# Recognizing an HEAAH Site: A Minibinder Case Study

The most distinctive feature of this site is a glutamate held between two histidines, in the sequence HEAAH. It belongs to the IrrE N-terminal-like domain-containing protein from Xanthomonadales, and it fits the HEXXH pattern well known from zinc metallopeptidases. The binder studied here is a 63-residue helical minibinder.

Target sequence: MLTLSHLAFDDVATLLARYDLRLQRVDDGEPIPGSYWGDTEAGLIGSTVYARGDTPLHSLLHEAAHLIVLPPERRAQVHTDATDSIEEEDAVCVLQCLLGDAIPGASRERIFEDMDSWGYSFRLGSARAYVEQDAESSWQWLAERGLVRLPERVLAA

Starting binder sequence: GKKKTLKELYEENPEFKELVERYLPDIDIEDYSSLEELKEEMKKRNVPPPFVRPVFKQLEKKQ

A model of the two together, with the target as the first chain:
């Protein structure tokens, strides 16, 4: 499991800053503000992602991706939950993997593995299979928002 | 009208039914008195938030 403590904080913060987001480190053993379960999962409040040293990168990128797909003017009202849309959650699961390629010491392939180890359950049996072989509507949803280029298999469909 | 029961929500909402069957296959939905009580069980089992969050938010609107 790749966590924030395995990475350069500034590298992760630099990725988030490209989208006008802030990364706030939370001290070891402290509750993470805006975390859904309140354990190691990253938290959301406004335009800030909260993470501890033991927060998995896949969780951090998932919450960051929620703020990335939101219009910036809607971020101010976000606390813990960014959406009630299953469609949006499915699309964010794609984006969080792709964001892994932008962080030194991480990759989308590592995010796939860590999501599977965390207990994500996708219908084709893995996060990799979901992103690479399924997820057509999620890719289209992201492309409509200018966040990704469609892979050839989705263009050909 | 009357507020829907967990069993009614379970039978009427395929995404909720699938979530429960996938992550809580050993429970009886009738043993839970509220969405909040069931959500606490998912927390105890560390069910990934992305699968729980949108489903419960939709169900809360239906009560």
């Amino acid at each position: 499991m790749l966590t924030l403590s395995h990475l350069a904080f500034d590298d992760v913060a630099t990725l988030l800053a490209r989208y006008d987001l802030r990364l706030q480190r939370v001290d070891d053993g402290e509750p993470i503000p805006g975390s859904y379960w309140g354990d190691t999962e990253a938290g959301l409040i406004g335009s800030t992602v909260y993470a501890r040293g033991d927060t998995p990168l896949h969780s951090l990128l998932h919450e960051a991706a929620h703020l990335i797909v939101l219009p910036p003017e809607r971020r101010a009202q976000v606390h813990t939950d960014a959406t009630d849309s299953i469609e949006e959650e499915d699309a964010v699961c794609v984006l969080q993997c792709l964001l892994g390629d932008a962080i030194p010491g991480a990759s989308r392939e590592r995010i796939f593995e860590d999501m599977d180890s965390w207990g994500y359950s996708f219908r084709l049996g893995s996060a990799r299979a979901y992103v690479e072989q399924d997820a057509e509507s999620s890719w289209q949803w992201l492309a409509e928002r200018g966040l990704v280029r469609l892979p050839e298999r989705v263009l050909a469909a | 009208g009357k507020k829907k029961t967990l069993k009614e929500l379970y039978e009427e909402n395929p995404e909720f039914k699938e979530l429960v069957e996938r992550y809580l296959p050993d429970i009886d939905i009738e043993d839970y008195s509220s969405l909040e009580e069931l959500k606490e069980e998912m927390k105890k089992r560390n069910v990934p938030p992305p699968f729980v969050r949108p489903v419960f938010k939709q169900l809360e609107k239906k009560q």

The glutamate is target E63, flanked by H62 and H66. In the starting complex, binder R53, on helix 4, formed salt bridges with target E63 and E89. Around this center, binder helices 3 and 4 packed on target Y36 and W37, binder K57 and K61 lay near target D84, and binder R22 and Y23, on helix 2, reached the target loop at G119 and S121.

Structures and outcomes alike were computed; no experiment has tested any of them. Each variant below was compared with the baseline, the best design up to that point.

## K17R

Consequence of K17R, on binder helix 2: predicted binding was preserved. Neither the lysine nor the arginine made a steady contact with the target. The edit also kept the positive charge, so little change would be expected. The baseline stayed as it was.

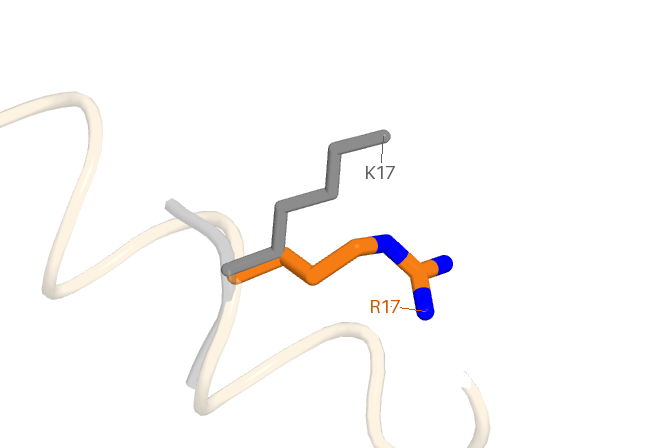
Close-up of K17R, with the old side chain in gray and the new one in orange; target residues, blue in these views, are absent because none is close enough to be drawn. In every panel, a dashed line is a polar contact in that particular model; some don't hold up in repeat predictions, and the text doesn't count them.

## K39L

Predicted binding after K39L was the same. On binder helix 3, K39 had packed on target Y36 and W37; L39 kept only W37. Nearby, binder R53 gained a hydrogen bond to target H62 but lost its hydrogen bond to the backbone of T80 and its packing on D81. Leucine's nonpolar side chain probably suited the W37 surface well enough to offset the lost contact with Y36. The edit was not carried forward.

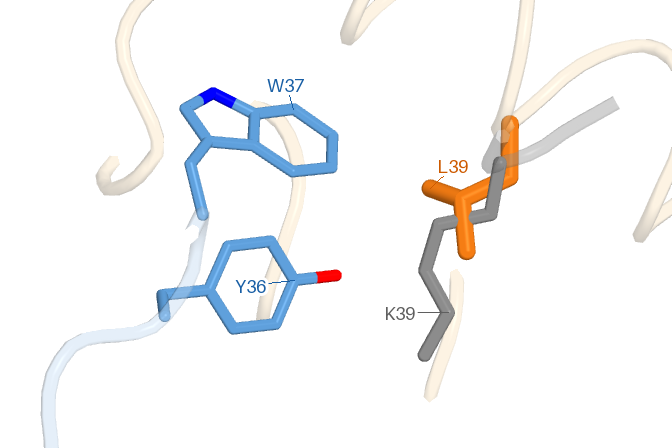
Close-up of K39L with target residues Y36 and W37.

## F51Y

Re: F51Y on this binder, the variant was predicted to bind the target just like the baseline. F51, on helix 4, had packed on target Y120 and F122. Y51 instead packed on C93 and formed a hydrogen bond to D90. Tyrosine keeps the aromatic ring and adds a polar group, so the new contacts may have made up for the old. The baseline remained unchanged.

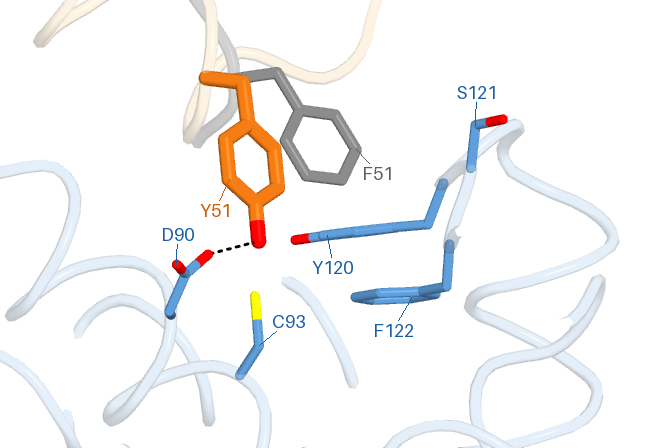
Close-up of F51Y with target residues D90, C93, Y120, S121 and F122.

## K39I with N46Y

In the K39I, N46Y variant, the modelled bond with the target was far weaker than in the baseline. K39 had packed on target Y36 and W37, while N46, in the loop after helix 3, had only grazed W37, E41 and W118. Neither new side chain could be placed reliably, so the contacts do not explain the loss, and the two edits cannot be separated. Neither was kept.

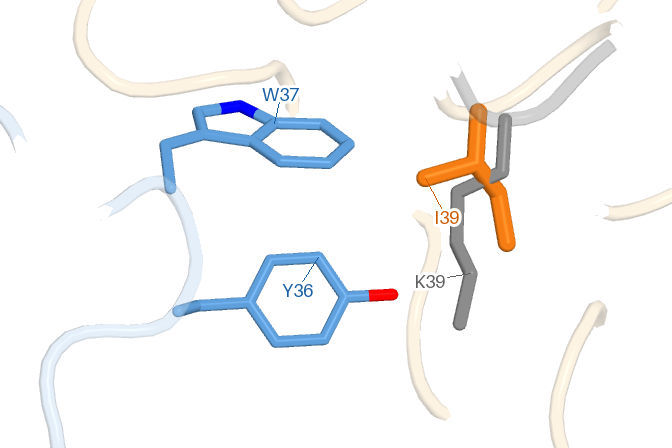
Close-up of K39I, laid onto the earlier design's pose, with target residues Y36 and W37.

## F51W with R53Y

F51W and R53Y together likely made the binder, relative to the baseline, a looser one by prediction. F51 had packed on target Y120 and F122; R53 had salt bridges with E63 and E89, a hydrogen bond to the backbone of T80, and packing on Y36 and D81. The new side chains had no dependable placement. Tyrosine lacks the positive charge that paired with the two glutamates, a plausible cost, though the share due to F51W is unknown. The baseline was retained.

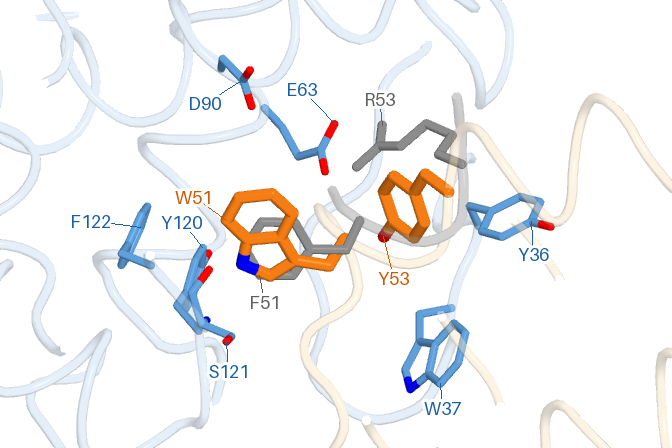
Close-up of F51W and R53Y with target residues Y36, W37, E63, D90, Y120, S121 and F122.

## K43R

Consequence of K43R, on binder helix 3: predicted binding was preserved. Both the lysine and the arginine packed on target W37. Both are long and positively charged, which probably explains why the exchange mattered so little. The design carried forward was still the starting one.

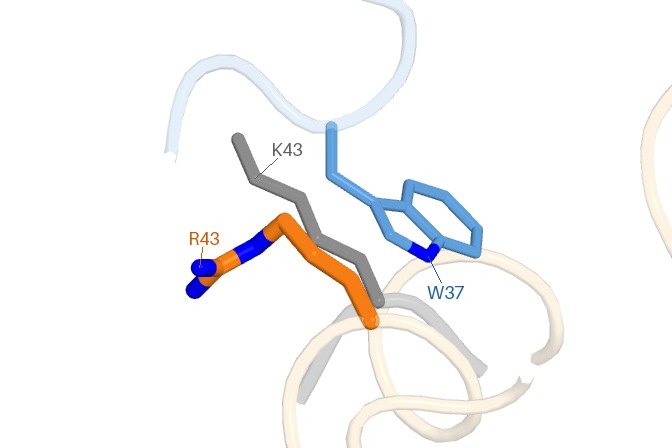
Close-up of K43R with target residue W37.

## K43M with R53T

Predicted binding after K43M and R53T was weaker. K43 had packed on target W37, and R53 had made its salt bridges with E63 and E89. The model gave no trustworthy position for either replacement. Threonine is short and uncharged, so it could not renew those salt bridges, but the pair leaves the effect of K43M unresolved. Both edits were set aside.

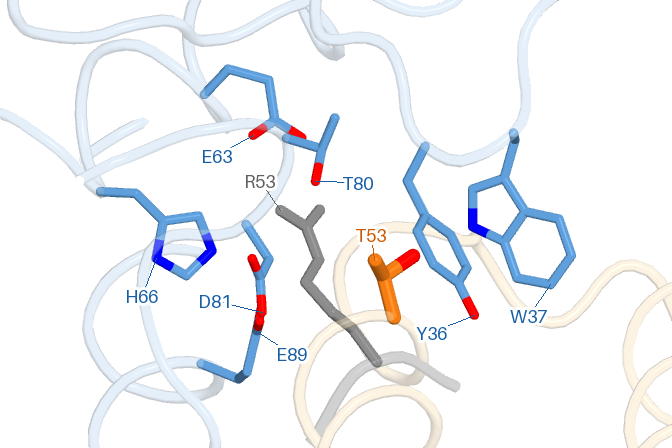
Close-up of R53T with target residues Y36, W37, E63, H66, T80, D81 and E89.

## P54V

Re: P54V on this binder, the variant was predicted to bind the target more tightly. P54, on helix 4, had packed on target I86 and E89; V54 kept both and added D84 and S85. Binder K57 gained a salt bridge with D81, and F51 moved from Y120 and F122 to E89 and C93, while R53 lost its salt bridge with E89. The wider nonpolar contact of valine may have outweighed that loss. P54V became the new baseline.

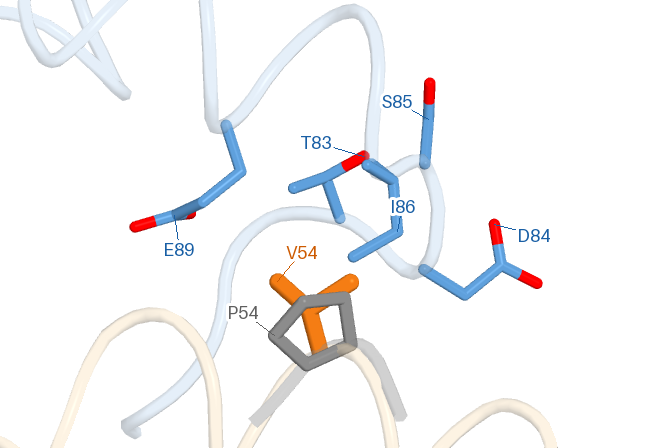
Close-up of P54V with target residues T83, D84, S85, I86 and E89.

## F51Q

In the F51Q variant, the modelled bond with the target was weaker than in the baseline. F51 now packed on target E89 and C93. Q51 gave these up for packing on Y120 and a hydrogen bond to the backbone of S121, and binder V52, R53 and Q58 each lost a packing contact. Glutamine has no aromatic ring, and its polar contact probably did not repay the lost packing. The P54V design stayed the baseline.

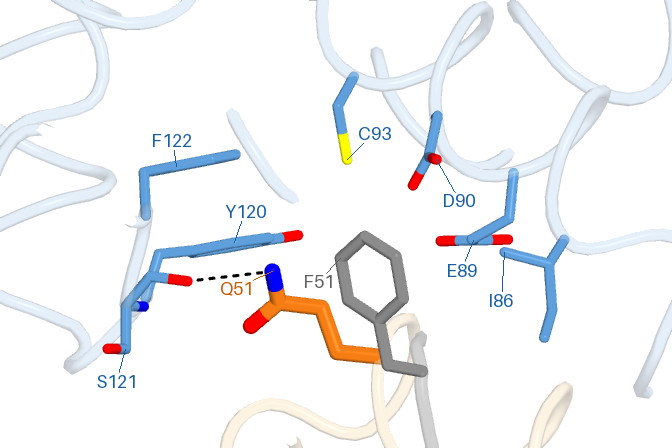
Close-up of F51Q with target residues I86, E89, D90, C93, Y120, S121 and F122.

## Y23Q with K39R

Y23Q and K39R together likely made the binder, relative to the baseline, a tighter one by prediction. Y23 had packed on target S121 and hydrogen-bonded to its backbone; Q23 hydrogen-bonded to the backbone of G119 instead. K39 had packed on Y36 and W37, whereas R39 packed on W37 alone. Binder R22 gained packing on R123. These modest shifts do not clearly explain the gain, nor show which edit produced it. Both entered the new baseline.

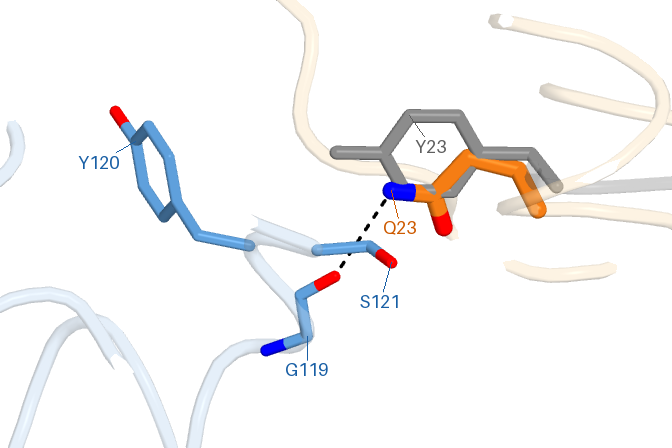
Close-up of Y23Q with target residues G119, Y120 and S121.

## R22N with M42L

Consequence of R22N and M42L: predicted binding was weakened. R22 had packed on target S121 and R123 and hydrogen-bonded to the backbone of S121; N22 kept only a hydrogen bond to S121 itself. On helix 3, M42 and L42 both packed on W37. Asparagine's shorter side chain offers less contact, which may account for the loss, though the edits were not tested apart. The baseline did not change.

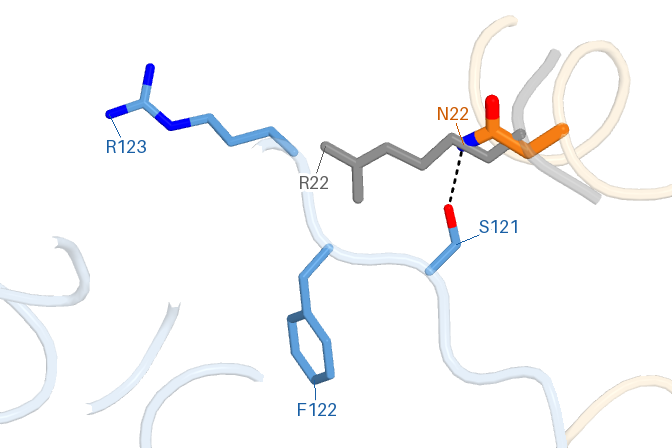
Close-up of R22N with target residues S121, F122 and R123.

## K61Q

Predicted binding after K61Q was the same. K61, near the end of helix 4, had a salt bridge with target D84, while uncharged Q61 made only slight contact there. Binder K57 still packed on D84, so the lost charge pair was perhaps dispensable. K61 was retained.

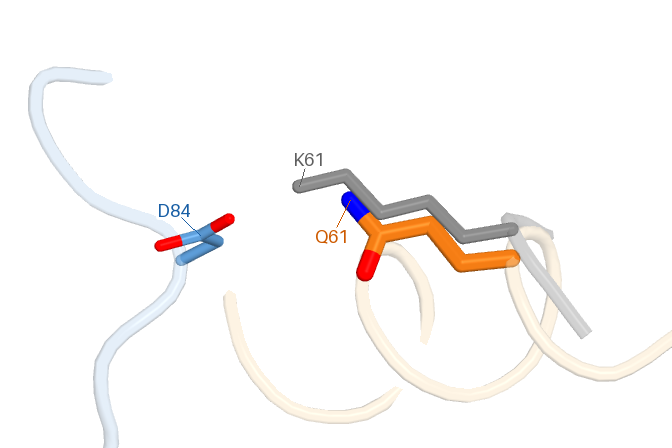
Close-up of K61Q with target residue D84.

## K43F with P48I

Re: K43F and P48I on this binder, the variant was predicted to bind the target far more loosely. K43 had packed on target W37, and P48, in the loop before helix 4, on W118, G119 and Y120. The replacements could not be positioned with confidence, so the contacts give no reason for the large loss and no way to divide it. Neither edit was adopted.

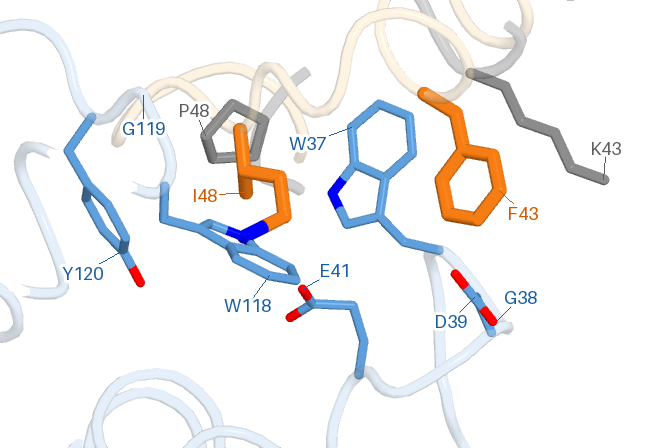
Close-up of K43F and P48I with target residues W37, G38, D39, E41, W118, G119 and Y120.

## K57Q

In the K57Q variant, the modelled bond with the target was weaker than in the baseline. K57, on helix 4, had packed on target D81 and D84 and formed a salt bridge with D81. Q57 kept the packing but had only a hydrogen bond to D81, and binder P50 lost its packing on E89. Losing a positive charge beside two aspartates is a likely cause. K57 stayed in the baseline.

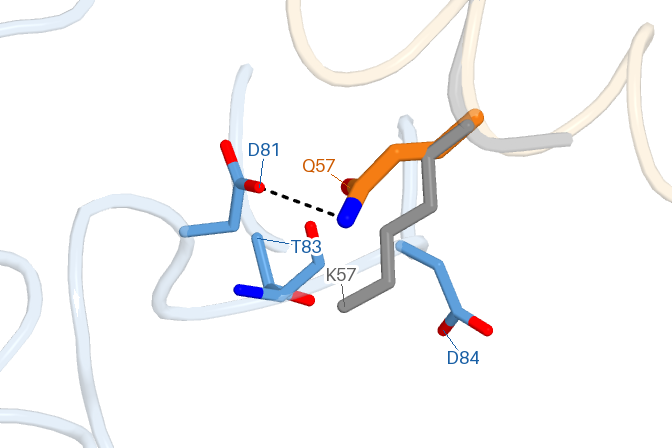
Close-up of K57Q with target residues D81, T83 and D84.

## P49A

P49A likely made the binder, relative to the baseline, a far tighter one by prediction. P49, at the start of helix 4, had packed on target Y36, W37 and E41. A49 still packed on Y36 and W37, and its backbone formed a hydrogen bond to E41. Binder R53 regained a salt bridge with E89, while P50 lost its packing there. Alanine is smaller than proline and leaves the backbone freer to hydrogen-bond, which may have helped. P49A joined the baseline.

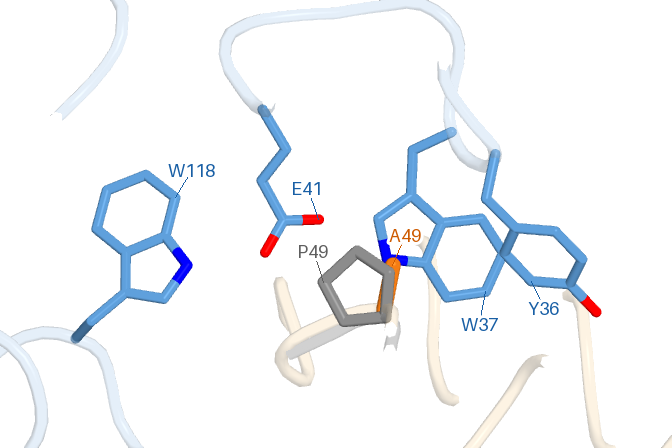
Close-up of P49A with target residues Y36, W37, E41 and W118.

## R39V

Consequence of R39V: predicted binding was greatly weakened. In this baseline R39 hydrogen-bonded to target Y36 and packed on Y36 and W37; V39 packed on W37 alone. Binder M42 also lost its packing on W37, and R53 its packing on D81. Valine is short and nonpolar, so it could not replace arginine's polar contact with Y36. The edit was rejected.

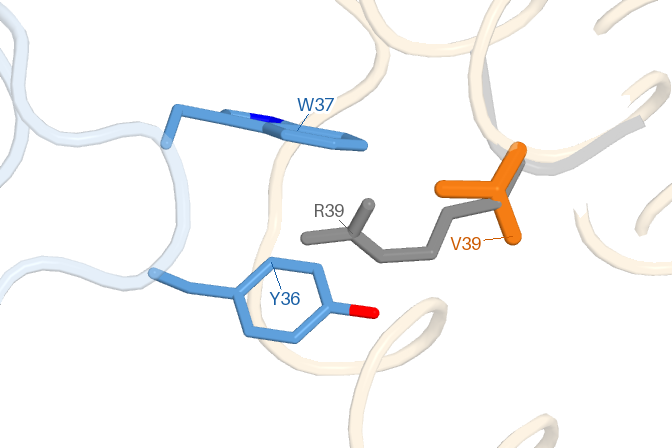
Close-up of R39V with target residues Y36 and W37.

## The final design

The best design overall was therefore the P49A baseline, which carries Y23Q, K39R, P49A and P54V. It was predicted to bind far better than the starting design.

Final binder sequence: GKKKTLKELYEENPEFKELVERQLPDIDIEDYSSLEELREEMKKRNVPAPFVRVVFKQLEKKQ

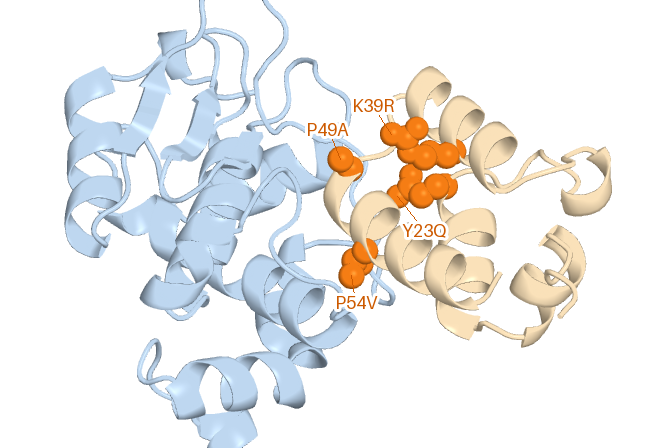
The whole final complex, with the target in pale blue, the binder in pale orange, and the side chains that differ from the start as orange spheres.

## What this target wants from a binder

The predictions favor a positive charge at binder position 53, facing target E63 and E89. Tyrosine and threonine there both accompanied weaker predicted binding, though always alongside a second edit. Position 57 favors lysine near target D81, on clearer evidence, since K57Q was tested alone. The charge at position 61 appears optional.

At position 51, an aromatic side chain is favored: phenylalanine and tyrosine were predicted equal, and glutamine worse. Tryptophan was tried only together with R53Y, so it remains unjudged. Position 54 favors valine over proline, against target D84, S85, I86 and E89, and position 49 favors small alanine beside Y36, W37 and E41.

Target W37 accepts long side chains from helix 3. At position 39, leucine matched lysine in the starting design, and arginine is favored in the final one; valine is best avoided there, and isoleucine is doubtful because it came with N46Y. At position 43, lysine and arginine were interchangeable, while methionine and phenylalanine appeared only in weaker pairs. Keeping R22 near S121 and P48 near W118 and Y120 is the cautious choice, since their replacements were also tested only in pairs.